The target was the chaperone modulatory protein CbpM from Betaproteobacteria, and the binder was an 88-residue helical miniprotein.

Target sequence: MLLASQLTIPTKEATMQSSPFIELNEVAQLCQLDQEDLKELLDYGTIPVVASDSDDVCIPSTSLEALQKASQIRRDYALDLFTMAILVNYLERISELERTNSKLRDEVAQCSN

Starting binder: SEEEELLEFLKILSVMKKDISELSEEEKKENSGLIKAYYKMTANFGAILLDLGGDFPFDFDFDAIDPDMSIEEVKEAFKKYLRKAAQR

The predicted pose of the binder on its target:
Amino acid sequence: MLLASQLTIPTKEATMQSSPFIELNEVAQLCQLDQEDLKELLDYGTIPVVASDSDDVCIPSTSLEALQKASQIRRDYALDLFTMAILVNYLERISELERTNSKLRDEVAQCSN
Amino acid sequence: SEEEELLEFLKILSVMKKDISELSEEEKKENSGLIKAYYKMTANFGAILLDLGGDFPFDFDFDAIDPDMSIEEVKEAFKKYLRKAAQR
């Protein structure tokens, strides 16, 4: 089973242990949003959506953490859904920069050896 | 935790402020949504601090926070702000 995950074929249907996409009903539950709020959030167009095989709308699983963090911040700071949509974009950008910085710190540590 | 969320919130504000500061006056008109979101976040943050007995953070230096900082680095920057605010 782990050997099958070593295949380099980039297909959405080749997932071994987890789906790369999450249906909106599950997103709403995981983000503690009702369905109407999630629909409004997605209508701002800042979060990518895809149709599944069953015509259900999905989001990339890579966006879930940012959505969960943004939803918690929206609730705790009494923000609106438009601001939450902007938060998601900034959270994804920050996560990418943190990943890049971690890689550079590892490279510097090896150079000091 | 609530501390980690606060520090991430401040980091987001720092990145938003830097983006806004790089906009020309014409670009600001095209980015009114970002600017409104920034001011909403700062106003609501200030209201929370006032409810807890603190002062509104008009002078917090978000330029001291970099988007690639760790949470611990953001925490130290915020501690510097709190120490300066306590000196007034």
């Amino acid at each position: 089973m782990l050997l099958a995950s070593q295949l380099t074929i980039p297909t959405k249907e080749a997932t071994m242990q987890s789906s790369p996409f999450i249906e909106l009903n599950e997103v709403a539950q995981l983000c503690q949003l009702d369905q109407e709020d999630l629909k409004e959030l997605l209508d701002y167009g800042t979060i990518p959506v895809v149709a599944s095989d069953s015509d259900d709308v999905c989001i990339p699983s890579t966006s879930l953490e940012a959505l969960q963090k943004a939803s918690q911040i929206r609730r705790d700071y009494a923000l609106d859904l438009f601001t939450m949509a902007i938060l998601v974009n900034y959270l994804e950008r920050i996560s990418e920069l943190e990943r890049t910085n971690s890689k550079l710190r590892d490279e510097v540590a090896q150079c000091s050896n | 935790s609530e501390e980690e969320e606060l520090l991430e919130f401040l980091k987001i504000l720092s990145v938003m402020k830097k983006d806004i500061s790089e906009l020309s006056e014409e670009e600001k008109k095209e980015n009114s949504g970002l600017i409104k979101a920034y001011y909403k976040m700062t106003a609501n943050f200030g209201a929370i601090l006032l409810d807890l007995g603190g002062d509104f953070p008009f002078d917090f230096d978000f330029d001291a926070i970099d988007p690639d900082m760790s949470i611990e680095e953001v925490k130290e920057a915020f501690k510097k702000y709190l120490r300066k605010a306590a000196q007034r």

The site was mostly helical, with a hydrophobic surface formed by target I73, Y77, L79, I86, L87, Y90, L91 and I94 and bordered by charged residues, including K69, D76, R93 and E98. All structures and changes in binding came from computational modelling, and none was measured. Each variant carried two binder substitutions and was compared with the template, the best design up to that point.

## Variant 1: F9I and K40R

F9I with K40R was predicted to be damaging. In helix 1, I9 still packed against target I73 and Y77. In helix 2, R40 formed a salt bridge with target D80, whereas lysine had only grazed the surface. Binder A37 gained contact with target I86, but binder N44 lost its hydrogen bond to the target A78 backbone. That loss, or the smaller side chain at position 9, may have outweighed the gains.

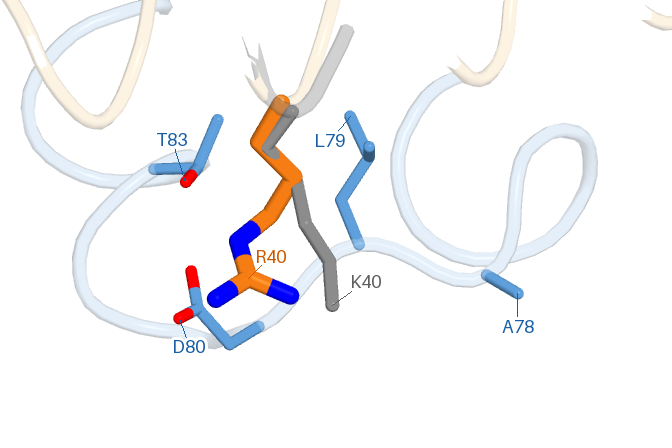
K40R beside target A78, L79, D80 and T83, with the old side chain gray, the new one orange and target residues blue. Here and below, any dashes link polar atoms that lie close in one sampled model; only those that persist from model to model count as bonds in the text.

## Variant 2: F9L and M41W

Combining F9L and M41W was predicted to be severely damaging, and no reliable complex emerged. F9 had covered target I73 and Y77, while M41 in helix 2 had lain against target L79, T83 and L87. A rigid indole may not fit where flexible methionine did, although leucine also removed an aromatic contact.

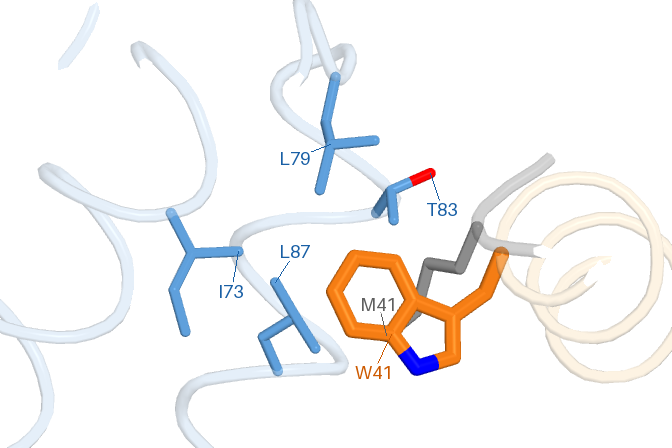
M41W with target I73, L79, T83 and L87.

## Variant 3: I48F and E73N

I48F and E73N were predicted to be tolerated, with essentially no change, and the template was kept. F48 in helix 2 packed against target Y77 as isoleucine had. N73 in helix 3 gave up a salt bridge with target R105, suggesting that this peripheral pairing was dispensable, unless phenylalanine offset its loss.

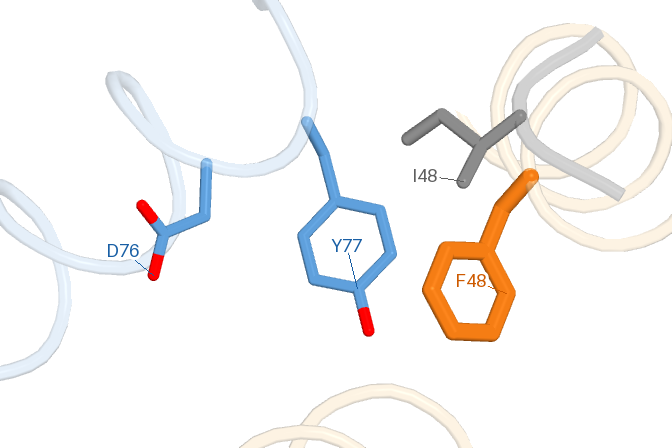
I48F near target D76 and Y77.

## Variant 4: E5S and F9I

The model predicted E5S with F9I to be highly damaging, leaving the binding mode uncertain. E5 in helix 1 had packed against target I73, D76 and Y77, despite sharing the charge of D76. Since I9 had docked in variant 1, shortening both neighbouring side chains may have left too little cover for this patch.

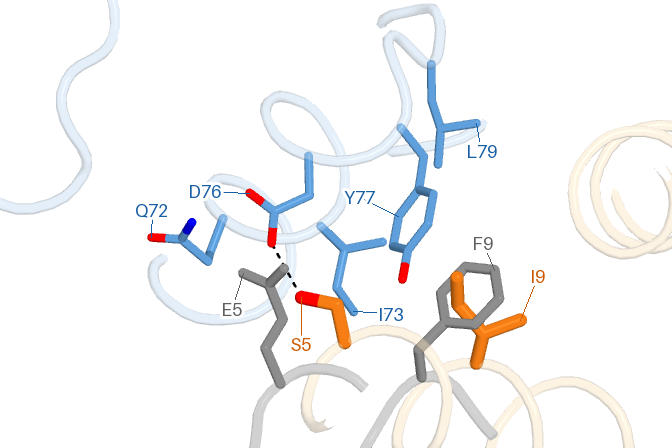
E5S and F9I facing target Q72, I73, D76, Y77 and L79.

## Variant 5: L34Y and I48L

L34Y together with I48L was predicted to be strongly damaging. These helix 2 positions had contacted target Y90 and Y77, respectively, but the variant could not be placed with confidence. Because position 48 had accepted phenylalanine, crowding by Y34 was a plausible, though unisolated, cause.

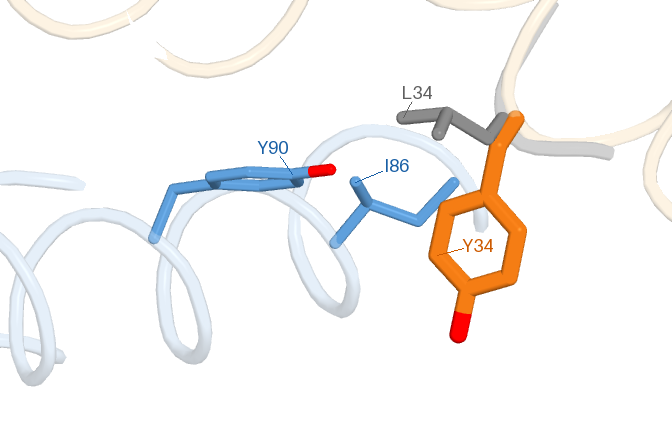
L34Y next to target I86 and Y90.

## Variant 6: E8K and K11A

E8K and K11A were predicted to be very damaging, with no dependable docking. In helix 1, E8 had formed a salt bridge with target K69 and touched L91, while K11 had paired with target E98 and packed against I94. The substitutions removed both charge pairs and probably introduced repulsion from K69.

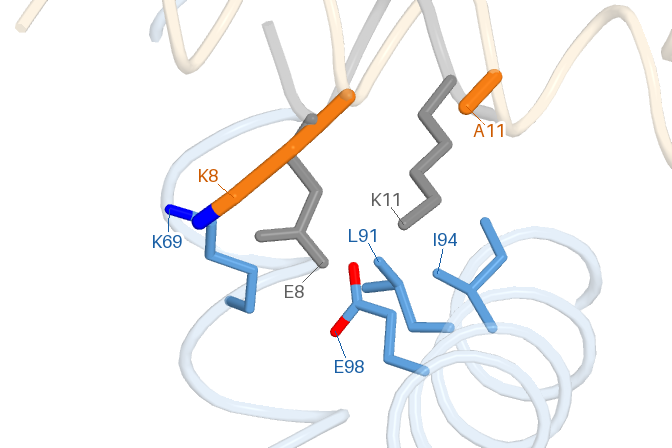
E8K and K11A with target K69, L91, I94 and E98.

## Variant 7: K11A and I12R

Pairing K11A with I12R was predicted to be severely damaging, and the complex was poorly defined. I12 in helix 1 had nestled among target L87, Y90 and L91, where burying a charge would probably be costly. Alanine also removed the link from K11 to target E98.

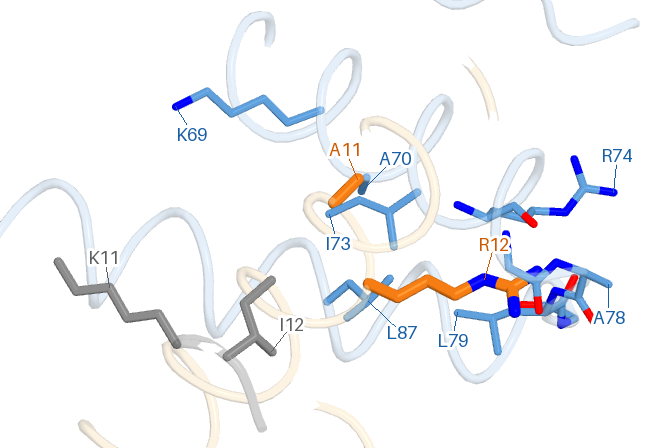
I12R and K11A, overlaid on the template's pose, with target residues including K69, I73, Y77, L79 and L87.

## Variant 8: A37S and L82A

A37S with L82A was predicted to be advantageous, and this variant became the template. In helix 2, S37 kept alanine's packing against target T83 and added a hydrogen bond to it. Binder L34 gained contact with target I86, while binder N44 lost contact with target L79. Position 82 in helix 3 had no stable target contact before or after. The small hydroxyl offered the likeliest explanation, but an indirect effect of L82A could not be excluded.

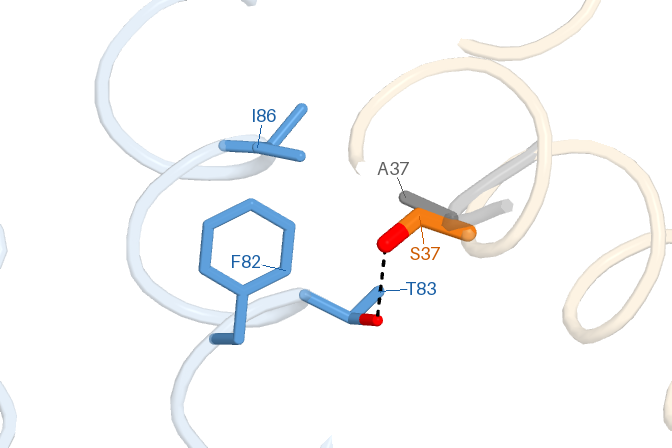
A37S beside target F82, T83 and I86.

## Variant 9: F9W and S37D

F9W and S37D were predicted to be highly damaging, yielding no convincing complex. Tryptophan may have been too large for the place F9 occupied on target I73 and Y77. Aspartate replaced the hydroxyl bonded to target T83 with a charge, which may have been hard to bury.

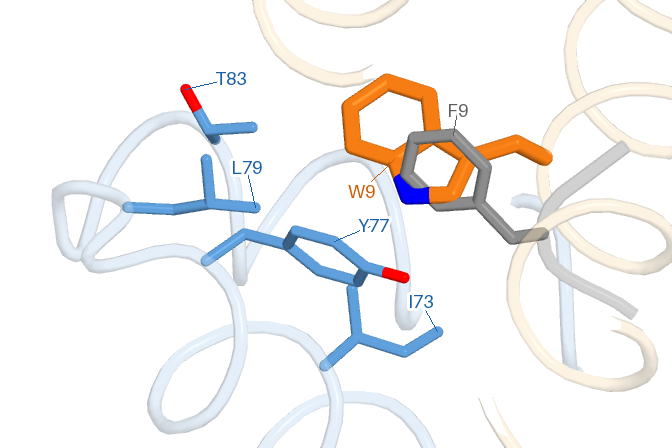
F9W with target I73, Y77, L79 and T83.

## Variant 10: G33F and I48M

The combination of G33F and I48M was predicted to be strongly damaging. In helix 2, F33 packed against target F82, which glycine had only brushed, and M48 retained contact with target Y77. Binder N44 also regained target L79. These contacts did not explain the outcome.

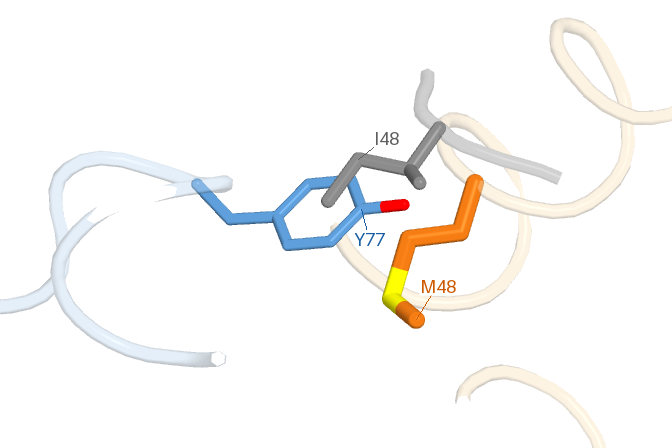
I48M against target Y77, with the template overlaid on the variant's pose.

## Variant 11: E5D and N44F

For E5D with N44F, the predicted effect was severely damaging, and no reliable pose was found. N44 in helix 2 had hydrogen-bonded to the backbone of target Y77 and A78, which a phenyl ring cannot do. Aspartate also shortened the side chain that had lain against target I73 and D76, while keeping its charge.

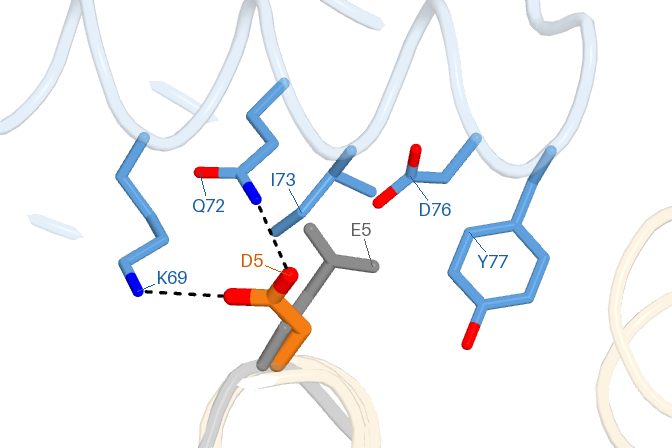
E5D near target K69, Q72, I73, D76 and Y77.

## Variant 12: E8Y and N44E

E8Y and N44E were predicted to be very damaging. Y8 hydrogen-bonded to target E98, giving up the contacts with target K69 and L91. E44 only skimmed target Y77 and L79 and lost the backbone hydrogen bonds, probably because a carboxylate lacks asparagine's donor group. A new contact between binder D68 and target L97 evidently did not compensate.

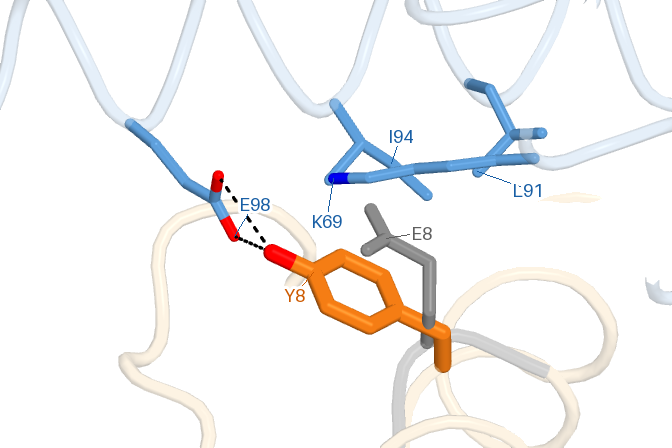
E8Y with target K69, L91, I94 and E98.

## Variant 13: E8Q and M41Y

Introducing E8Q and M41Y was predicted to be highly damaging, and the docking became uncertain. Glutamine matched glutamate's size but lacked the charge that paired with target K69. Tyrosine, like tryptophan earlier, may have been too bulky for methionine's place among target L79, T83 and L87.

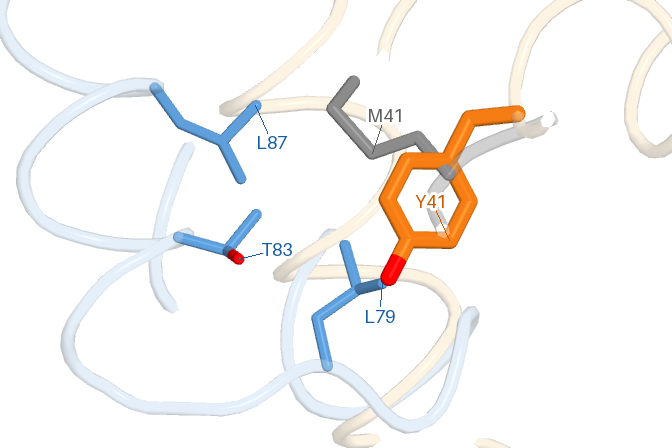
M41Y, overlaid on the template's pose, with target L79, T83 and L87.

## Variant 14: L6W and F9N

L6W with F9N was predicted to be strongly damaging, with no trustworthy binding mode. L6 in helix 1 had made only marginal contact with target Y77, whereas F9 had packed against both I73 and Y77. Small, polar asparagine probably suited that patch poorly, and the added bulk of W6 may have contributed.

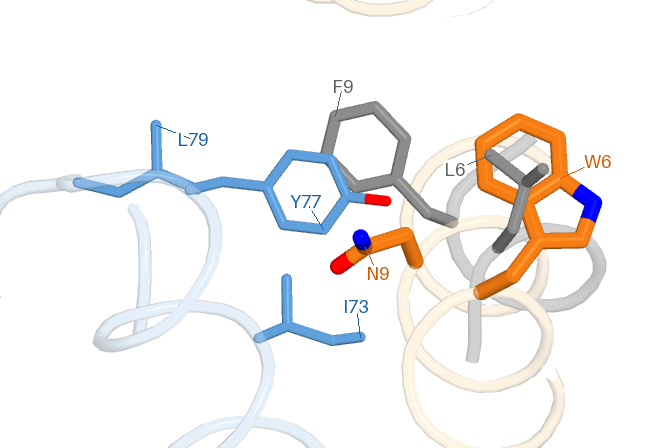
F9N and L6W, overlaid on the template's pose, with target I73, Y77 and L79.

## Variant 15: E2M and E8D

E2M and E8D were predicted to be advantageous and were carried forward in the template. The shorter D8 preserved the salt bridge with target K69 and the packing against K69 and L91. M2, at the start of helix 1, lightly touched target D76, where glutamate had made no lasting contact. Binder I12 lost a contact with target I94. Removing a negative charge near D76 may have helped, but the contacts did not clearly explain the gain.

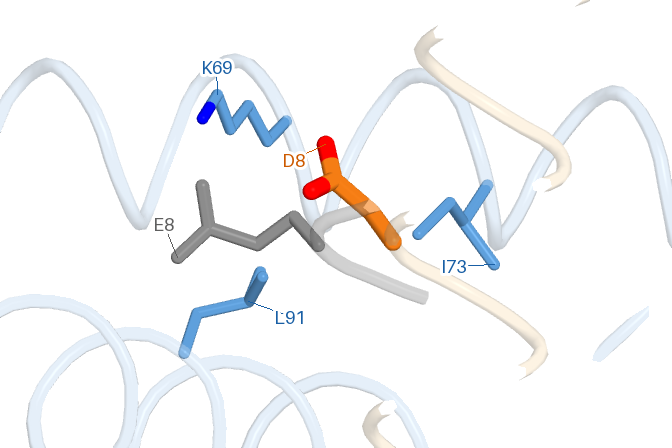
E8D with target K69, I73 and L91, with the previous template overlaid on the variant's pose.

## Variant 16: D8E and M41L

D8E with M41L was predicted to be severely damaging. E8 kept the salt bridge with target K69 but no longer packed against it, and L41 contacted the same target residues as methionine. Binder K40 and P67 gained contacts with target D80 and L97, respectively. However, binder E5 lost target I73 and D76, and binder F9 lost I73. Since E8 had served in earlier templates, branched leucine may have shifted the helices, although its effect was not isolated.

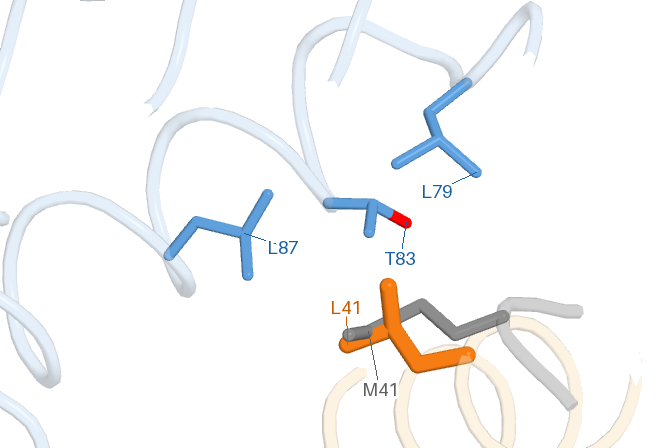
M41L against target L79, T83 and L87.

## Final design and target preferences

Variant 15 was the best design overall. It carried E2M, E8D, A37S and L82A, had a confidently modelled interface and was predicted to bind far better than the starting design.

Final binder: SMEEELLDFLKILSVMKKDISELSEEEKKENSGLIKSYYKMTANFGAILLDLGGDFPFDFDFDAIDPDMSIEEVKEAFKKYARKAAQR

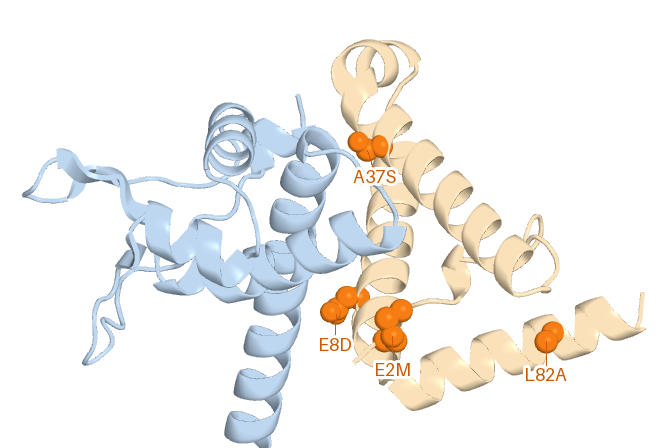
The final complex, with the target pale blue, the binder pale orange and side chains that differ from the start shown as orange spheres.

The predictions favored a hydrophobic core on binder helices 1 and 2: F9 against target I73 and Y77, I12 against L87, Y90 and L91, and flexible M41 against L79, T83 and L87. Binder V15, M16 and L34 added packing on target Y90, and position 48 accepted isoleucine or phenylalanine against target Y77.

Around this core, the favored designs had an acid at position 8 for target K69, lysine at 11 for target E98, and the long side chain of E5 over target I73. Binder S37 hydrogen-bonded to target T83 and binder N44 to the target backbone, while the untested binder D19 engaged target Y90 and R93.

The predictions disfavored variants that replaced F9 or M41, put charge at 12 or 37, added aromatic bulk at 33 or 34, or removed the salt bridges at 8 and 11 or the amide at 44. New contacts alone did not ensure a predicted gain. Because substitutions came in pairs, these preferences for individual positions remained inferences.